# Antibody Fv replacements against a Dialister HTH asnC-type protein, trial by trial

The target is the HTH asnC-type domain-containing protein from Dialister.

Target sequence: MIPKELDDTDRKIIKELKKNSRISMTELGKKVFMTGQAAKNRLERLQDLGVVERYTVNVNCPVFGYTVHGLFTLRLEEDRVADFYRFVHTTEFHILHCYETETGTVFIDAHFQSEEKRDAFLQVLSAYGSCRLHRVVKEIHGIHPVDE

Starting antibody Fv, heavy chain (HC) and light chain (LC), each numbered sequentially: VH: EVQLQESGPSLVKPSQTLSLTCSVTGDSVSSGSWSWIRKFPGNKLEYMGYISYSGSTYYHPSLKSRISITRDTSKNQHYLQLSSVTTEDTATYYCANGIPYYWGEGTLVTVSA VL: DIVLTQSPATLSVTPGDSVSLSCRASQSVALLLHWYQQKSHESPRLLIKYATTLESGIPSRFSGSGSGTDFTLSINSVETEDFGMYFCQQGFKSPYTFGGGTKLEIK

Predicted structure:
């Protein structure tokens, strides 16, 4: 089913959730000029439509010992693609992002509990193709929840 | 903790389709990869295939024409179908998660007339 | 297919002994080699992942070593609950194969 465009109320609901996803339905209703129950019903519809997918939290990874950050570029050998996908699908390595581009280059963003574990990850990636580690020295800007 | 439980028939006749269900608790079928492994008489293990969190599948090349692995995220279950079975498909069938990290209890399926 | 050859096929030991189980691959599987234990009437249990990493909840008397083609599972001071079958498995290249197993039994 293809839903119609989001209306202004839908956009307000989404914006308020981005600010505070633990907002009560009563308070959300006040901000969007409806009852708490009506706001809840609207939100449930947005979830049913797939507009609101799920609630998550940003975790302070260093608290759990994930203090080492690695960015990797990998050129997959063509006959290794399916095996690499299985590796990504089944691994417990803390991969934040893994993207394949139109040129076939894979970009991997991962956190590690030690440099030893990061280097082990690099060794595993090298089994699938030409791989390069890019050590992160500074994060200038990240993909974060909207601050607005 | 993740727990997996296989269910289905223990006896199947040759040429029929073997159908097994894996019920998962403690994790969501939509968030990991889910596989089937079988153990033949004589302790030989075979990794049959998996279904990923995105719905992508992998099948062992020797089974590709006869195997289907599917899932139902609303029931938190995944399924094995193996068509055209022979007595050589007699084995203990395990569902599993990951590389695998967790294995089900296993269910013996005998194929005989 | 990548063949994993486990040796010995059977190993008889007394509790308290230290043992090493071998898994050799017909071609390199890098670090993508995992070890499982299966006791009688139980399902397999993961012991070691990626050749050397101990799975959470597994006693520290278990350890893994090796890379490429030669891998070893070591048990320091075998306990009575350790008797059973041990399998290696490679996740490097399809089809993802298992070794034939080593039976660890009481002498």

Every structure and outcome below was computed from models and interface scores; none was measured in an experiment.

## 1. HC Y101K, LC Y50Q and LC S94R

Taken on its own, this set of three replacements was predicted to disfavor binding, so the template stayed as it was. HC Y101, in CDR-H3, had hydrogen-bonded through its side chain to the backbone of target T90 and E92 and packed against E92. K101 kept no lasting contact, despite carrying a charge opposite to that of E92. In CDR-L2, LC Q50 held the hydrogen bond to target T91 and the packing on F93, but lost F87. LC R94, in CDR-L3, gained a salt bridge to target D83 while its backbone bond there survived. Elsewhere, HC Y50 lost its contacts with target H89, and HC Y47 came off R86. The new salt bridge probably did not make up for the lost tyrosine contacts, though the three changes cannot be separated.

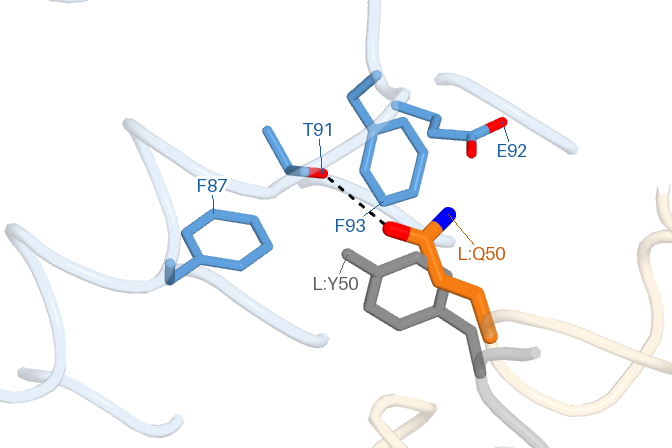
Close-up of LC Y50Q with target residues F87, T91, E92 and F93; the old side chain is gray, the new one orange and the target blue. In every panel, a dashed line is a polar contact in that particular model; some don't hold up in repeat predictions, and the text doesn't count them.

## 2. LC V29I and LC L31I

Checked in silico, this CDR-L1 pair looked like a binder upgrade, and it became the new template. LC V29 had no steady contact with the target, and neither did I29. LC L31 had packed on target Q123 and V124, which lie on a helix, and I31 packed on the same two residues. Both replacements kept the side chains greasy, which suits V124, but the listed contacts did not change. They therefore do not explain the predicted gain, nor do they show which isoleucine mattered.

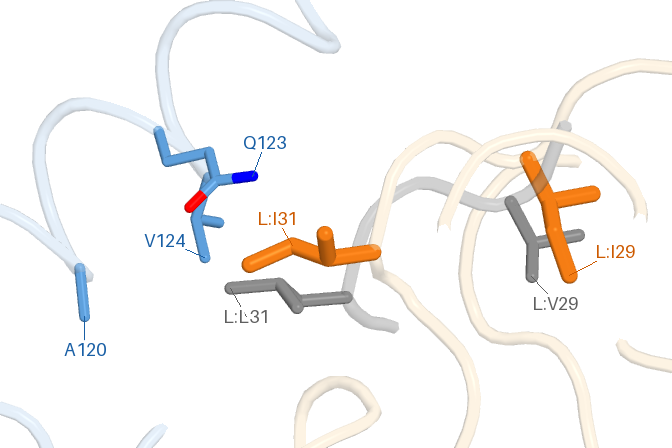
Close-up of LC L31I and LC V29I with target residues A120, Q123 and V124.

## 3. HC Y50M and LC Y50G

For this double variant, the predicted strength of binding shrank by a large margin, and the template was kept. The two tyrosines share a number but sit on different chains. HC Y50, in CDR-H2, packed on target R86 and H89 and hydrogen-bonded to H89. LC Y50, in CDR-L2, packed on F87, F93 and V124 and hydrogen-bonded to T91. The model of the variant did not settle into a trustworthy arrangement, so no replacement contacts can be read from it. A likely reason is the loss of two aromatic side chains at once, with glycine offering no side chain at all. The trial cannot say which loss weighed more.

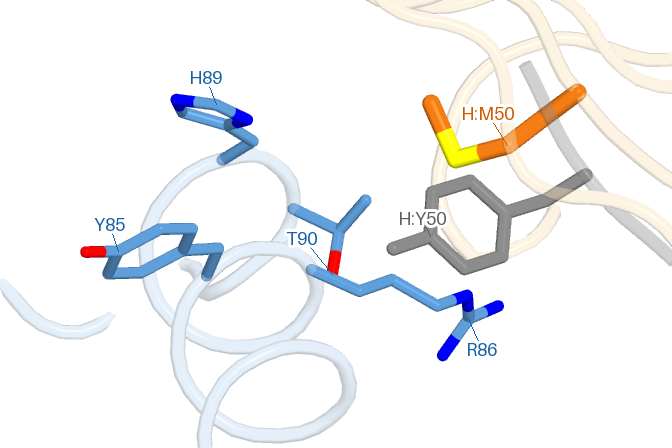
Close-up of HC Y50M with target residues Y85, R86, H89 and T90.

## 4. HC S52H, LC I31Y and LC F92Q

Had this trio gone ahead, the template would still have been the better predicted binder of the target, so it was retained. HC S52, in CDR-H2, packed on target H89, and H52 did the same. LC I31 exchanged its packing on Q123 and V124 for a hydrogen bond and packing on Q123 alone as Y31. In CDR-L3, LC F92 had packed on target R80 and A127; Q92 kept only the backbone hydrogen bond to R80. HC Y53 also lost its packing on H89. The shift from greasy to polar side chains on the light chain probably cost useful packing on V124 and A127, but no single replacement can be blamed.

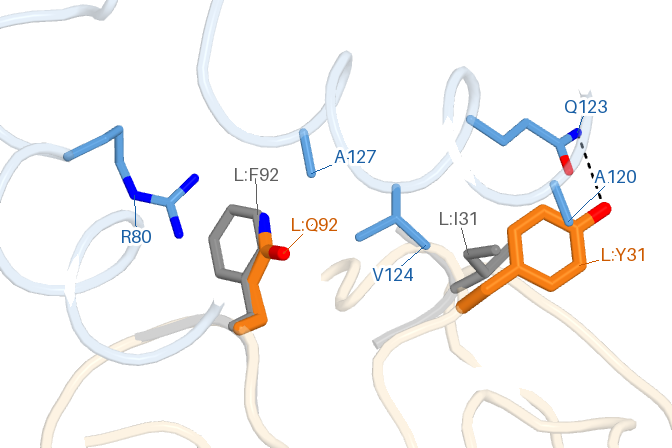
Close-up of LC F92Q and LC I31Y with target residues R80, A120, Q123, V124 and A127.

## 5. HC S33A and LC A30K

Taken on its own, this pair was predicted to favor binding, and it was carried forward as the template. HC S33, in CDR-H1, had made a side-chain hydrogen bond to the backbone of target H89 and packed on T90. A33 could not make that bond, but packed on both H89 and T90. In CDR-L1, LC A30 had come near target A127 without much contact, whereas the longer K30 packed on it. The added packing may have outweighed the lost hydrogen bond, although the pair leaves the credit undivided.

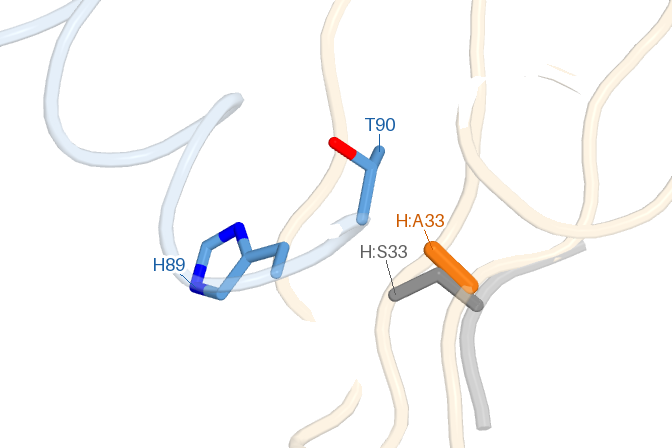
Close-up of HC S33A with target residues H89 and T90.

## 6. HC Y50I and LC F92R

Checked in silico, this pair looked like a severe binder downgrade, and the template did not change. HC Y50 still packed on target R86 and H89 and hydrogen-bonded to H89 before the replacement. LC F92 packed on R80 and A127, with its backbone bonded to R80. The model gave no reliable placement for the variant, so the fate of those contacts is unknown. One plausible problem is that R92 put a positive charge near the target's own R80, while I50 lacked the ring and hydroxyl of tyrosine. The two effects remain tangled.

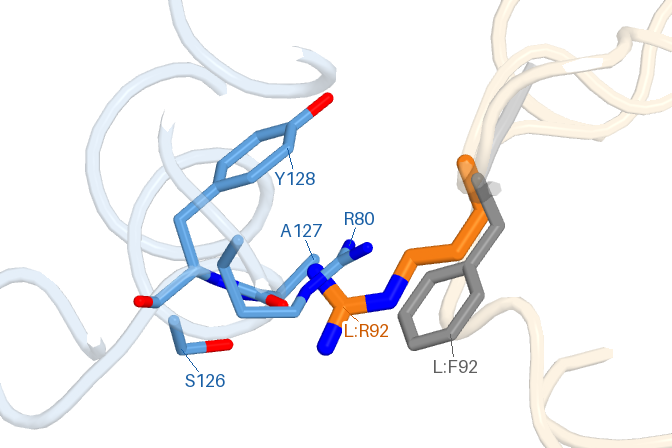
Close-up of LC F92R, laid onto the earlier design's pose, with target residues R80, S126, A127 and Y128.

## 7. HC Y101F and LC L32Y

For this variant, the predicted strength of binding shrank greatly, leaving the template in place. HC Y101 had been using its side chain to hydrogen-bond to the backbone of target E92, and it packed there too. F101 kept the ring but had no hydroxyl to offer. LC L32, in CDR-L1, had packed on target Y128, and Y32 was bulkier and more polar. With no dependable model of the new complex, the likeliest reading is a lost hydrogen bond, a poorer fit beside Y128, or both.

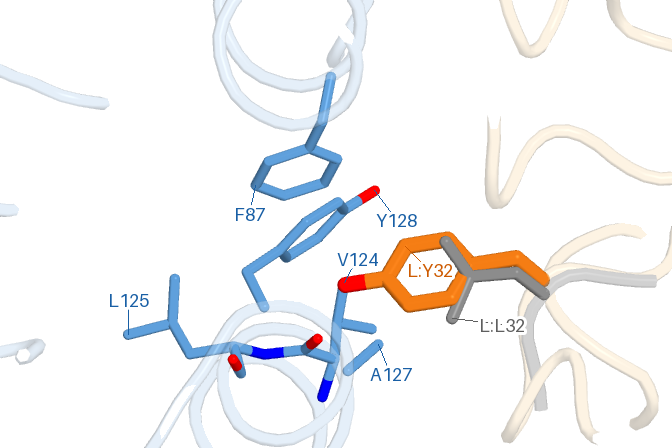
Close-up of LC L32Y, laid onto the earlier design's pose, with target residues F87, V124, L125, A127 and Y128.

## 8. LC F92I and LC Y96M

Had this CDR-L3 pair gone ahead, the template would have remained by far the better predicted binder, so the pair was dropped. I92 kept the backbone hydrogen bond to target R80 and the packing on A127, but no longer packed on R80. M96 still packed on target R86, yet lost the hydrogen bond that Y96 had made to D83. Around them, LC K30 gained a bond to S126 and the backbone of LC G91 one to R86, while the backbone of HC I99 let go of R86. LC L32 moved its packing from Y128 to V124. Losing tyrosine's hydroxyl beside acidic D83 probably hurt, but the contacts only partly account for so large a predicted drop.

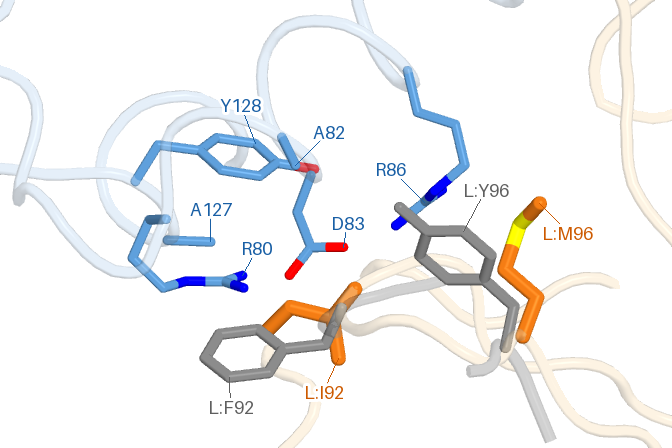
Close-up of LC F92I and LC Y96M with target residues R80, A82, D83, R86, A127 and Y128.

## 9. HC A33L and HC G98L

Taken on its own, this heavy-chain pair was predicted to disfavor binding strongly, and the template stood. A33 packed on target H89 and T90, while G98, in CDR-H3, lay close to T90 with little real contact. Both leucines were much larger than the residues they replaced. The modelled complex was too uncertain to show where they went; crowding near T90 is a reasonable inference, but not one the model displays.

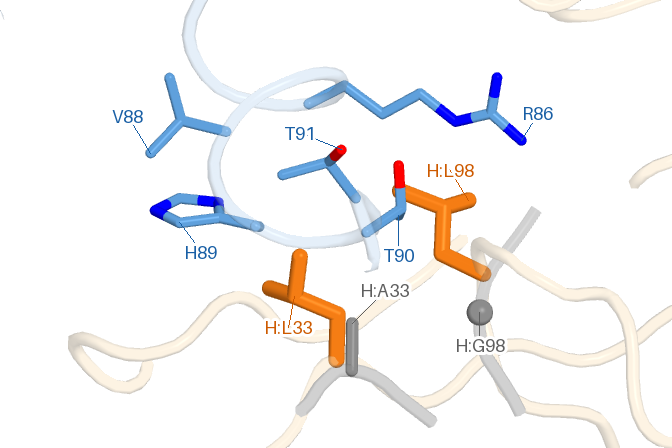
Close-up of HC A33L and HC G98L, laid onto the earlier design's pose, with target residues R86, V88, H89, T90 and T91.

## 10. LC Y50T and LC Y96F

Checked in silico, this light-chain pair looked like a marked binder downgrade, and the template was left alone. Y50 packed on target F87, F93 and V124, a greasy patch that the small, polar T50 was poorly equipped to cover. Y96 hydrogen-bonded to D83 and packed on R86; F96 kept the ring but not the hydroxyl. No firm pose emerged for the variant. Either loss could have contributed, and the trial does not rank them.

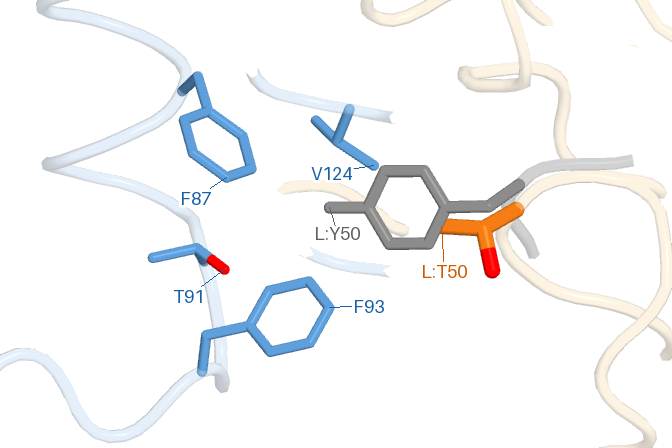
Close-up of LC Y50T, laid onto the earlier design's pose, with target residues F87, T91, F93 and V124.

## 11. HC G98L and LC Y50A

For this variant, the predicted strength of binding again shrank by a wide margin, and the template persisted. G98L brought the same bulk near target T90 as before, this time without a change at HC position 33. A50 removed the aromatic ring that had covered F87, F93 and V124. The predicted complex was not well enough defined to trace contacts. The loss of that ring is a likely contributor, with L98 a possible second.

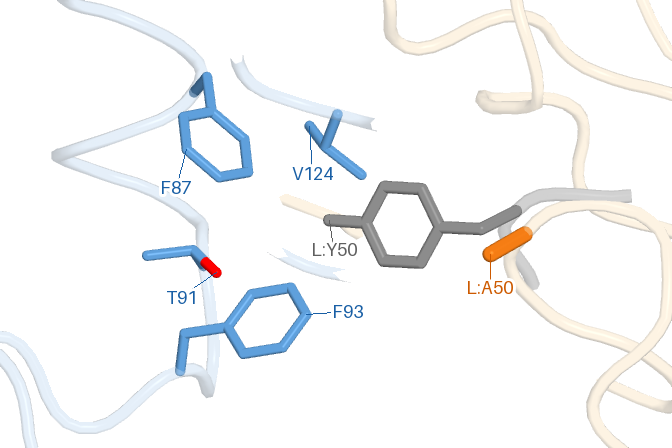
Close-up of LC Y50A, laid onto the earlier design's pose, with target residues F87, T91, F93 and V124.

## 12. HC Y50G and LC L32A

Had this pair gone ahead, the template would have been much the better predicted binder of the target, so it was not replaced. HC G50 gave up the whole side chain that had packed on R86 and H89 and bonded to H89. LC A32 was still nonpolar, but shorter than the leucine that had packed on target Y128. The modelling could not place the variant with confidence. Too little side chain at both positions is the simplest inference.

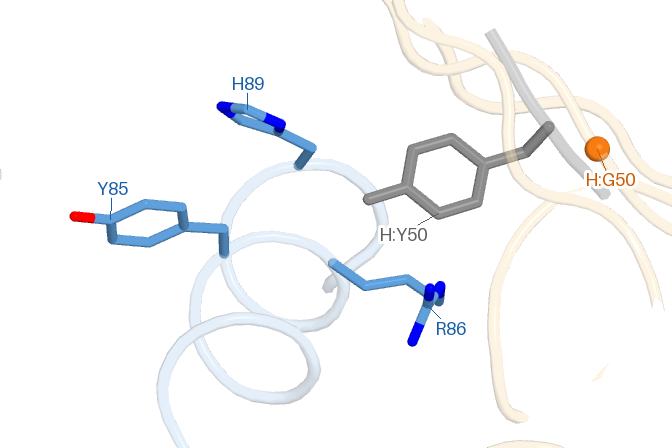
Close-up of HC Y50G with target residues Y85, R86 and H89.

## 13. LC K30Y and LC Y50S

Taken on its own, this pair was predicted to disfavor binding heavily, and the template was unchanged. K30 had packed on target A127, and Y50 on F87, F93 and V124. S50 was small and polar where the target presents two phenylalanines and a valine, which probably counted against it. The effect of Y30 cannot be judged separately, since the variant had no pose worth interpreting.

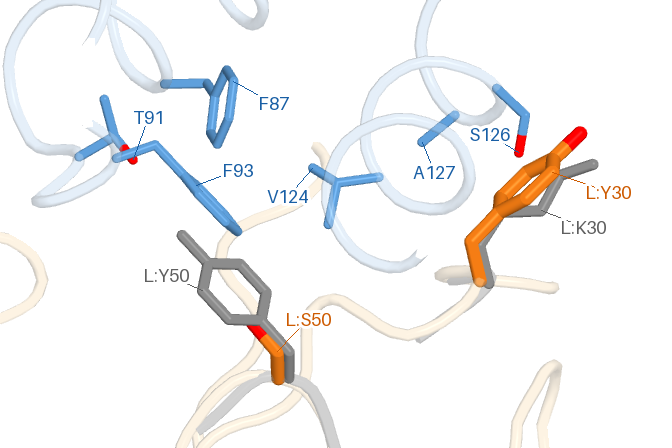
Close-up of LC Y50S and LC K30Y, laid onto the earlier design's pose, with target residues F87, T91, F93, V124, S126 and A127.

## 14. HC S54N, HC S56V and HC I99A

Checked in silico, this heavy-chain trio looked like a binder upgrade, and it became the template. N54 and V56, both in CDR-H2, stayed near target H89 without substantial contact, as the serines had. In CDR-H3, I99 had packed on T90 and bonded through its backbone to R86; A99 instead formed a backbone-to-backbone hydrogen bond with T90. HC Y50 gave up H89 and packed on T90 while keeping R86. HC Y58 gained packing on R86, and HC Y102 gained a hydrogen bond to E92. HC A33 lost H89. The smaller A99 may have allowed this rearrangement, but the three replacements were not tested apart.

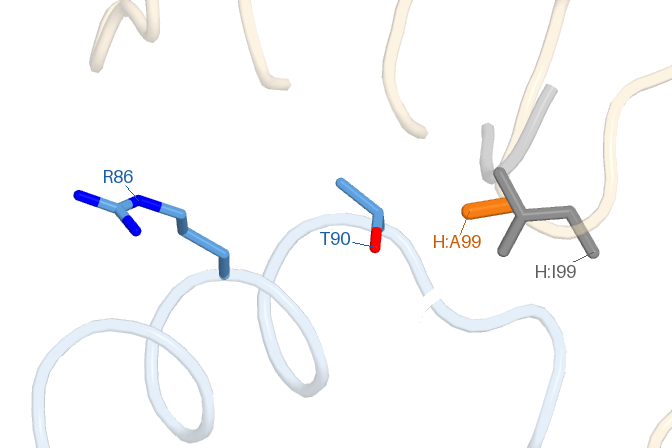
Close-up of HC I99A with target residues R86 and T90.

## 15. HC Y101E, LC L54R and LC G91T

For this variant, the predicted strength of binding shrank, and the template was kept. In this template HC Y101 no longer had a steady target contact; E101 packed on E92. LC R54 made no lasting contact, just like L54, and LC T91 merely neared target Y128, as G91 had. The losses were elsewhere: the A99 bond with T90, the Y102 bond to E92 and the LC Y96 bond to D83. HC S52 gained packing on H89, and LC S94 gained bonds to D83 and R86. Placing one acid against another probably did not help, though the contacts do not single out a culprit.

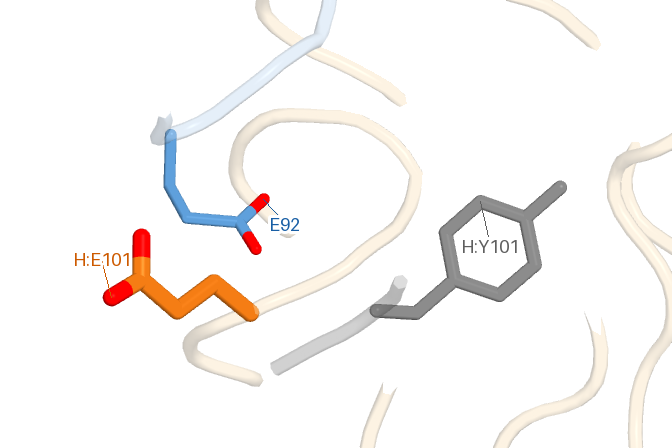
Close-up of HC Y101E with target residue E92.

## 16. HC P100L and HC Y101E

Had this CDR-H3 pair gone ahead, the template would have been roughly matched as a predicted binder, so it was not replaced. P100 had been close to target E92 with little contact, and L100 had none that lasted. E101 packed on E92 but brought two like charges together. HC Y102 lost its hydrogen bond to E92, while HC S52 packed on H89 and A99 on E92. These gains and losses may have roughly cancelled out.

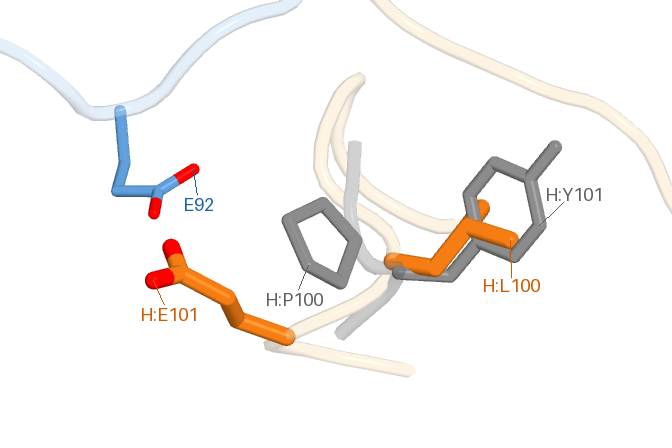
Close-up of HC Y101E and HC P100L with target residue E92, the old binder laid onto the new pose.

The best design overall was the template set in trial 14, predicted to be far better than the start. It carried HC S33A, S54N, S56V and I99A, with LC V29I, A30K and L31I.

Final design, HC and LC: VH: EVQLQESGPSLVKPSQTLSLTCSVTGDSVSSGAWSWIRKFPGNKLEYMGYISYNGVTYYHPSLKSRISITRDTSKNQHYLQLSSVTTEDTATYYCANGAPYYWGEGTLVTVSA VL: DIVLTQSPATLSVTPGDSVSLSCRASQSIKILLHWYQQKSHESPRLLIKYATTLESGIPSRFSGSGSGTDFTLSINSVETEDFGMYFCQQGFKSPYTFGGGTKLEIK

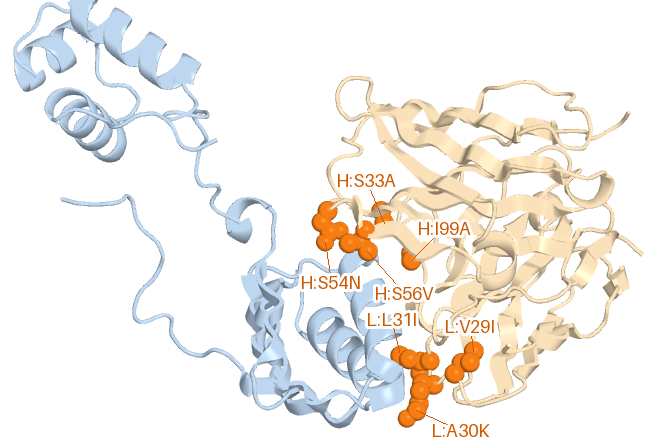
The whole final complex, with the target pale blue, the binder pale orange and the side chains that differ from the start shown as orange spheres.

## What this target wants from a binder

The predictions favored aromatic side chains at a few anchor positions. HC Y50 served R86 and its helix neighbors, and M, I and G there all came with large predicted losses. LC Y50 covered F93 and V124; Q, G, T, A and S all coincided with worse predictions. LC F92 packed on R80 and A127, where Q, R and I fared no better. LC Y96 called for both a ring and a hydroxyl, to reach R86 and D83. Each of these replacements had a partner, so the pattern is suggestive rather than proven.

Around the anchors, the predictions favored a modest, greasy side chain at LC 31 for V124, leucine at LC 32 beside Y128, and lysine at LC 30 along A127. Near T90, small residues looked best: alanine at HC 33 and 99, and glycine at HC 98. HC Y102 was worth keeping for its bond to E92.

What to avoid was bulk near T90, small or polar stand-ins for the anchor tyrosines, and positive charge beside R80. HC 101 was less clear: K and F accompanied losses in earlier templates, while E was once worse and once about even after the loop had shifted. An added charge pair, as with LC S94R and D83, was not enough by itself to rescue a weakened set.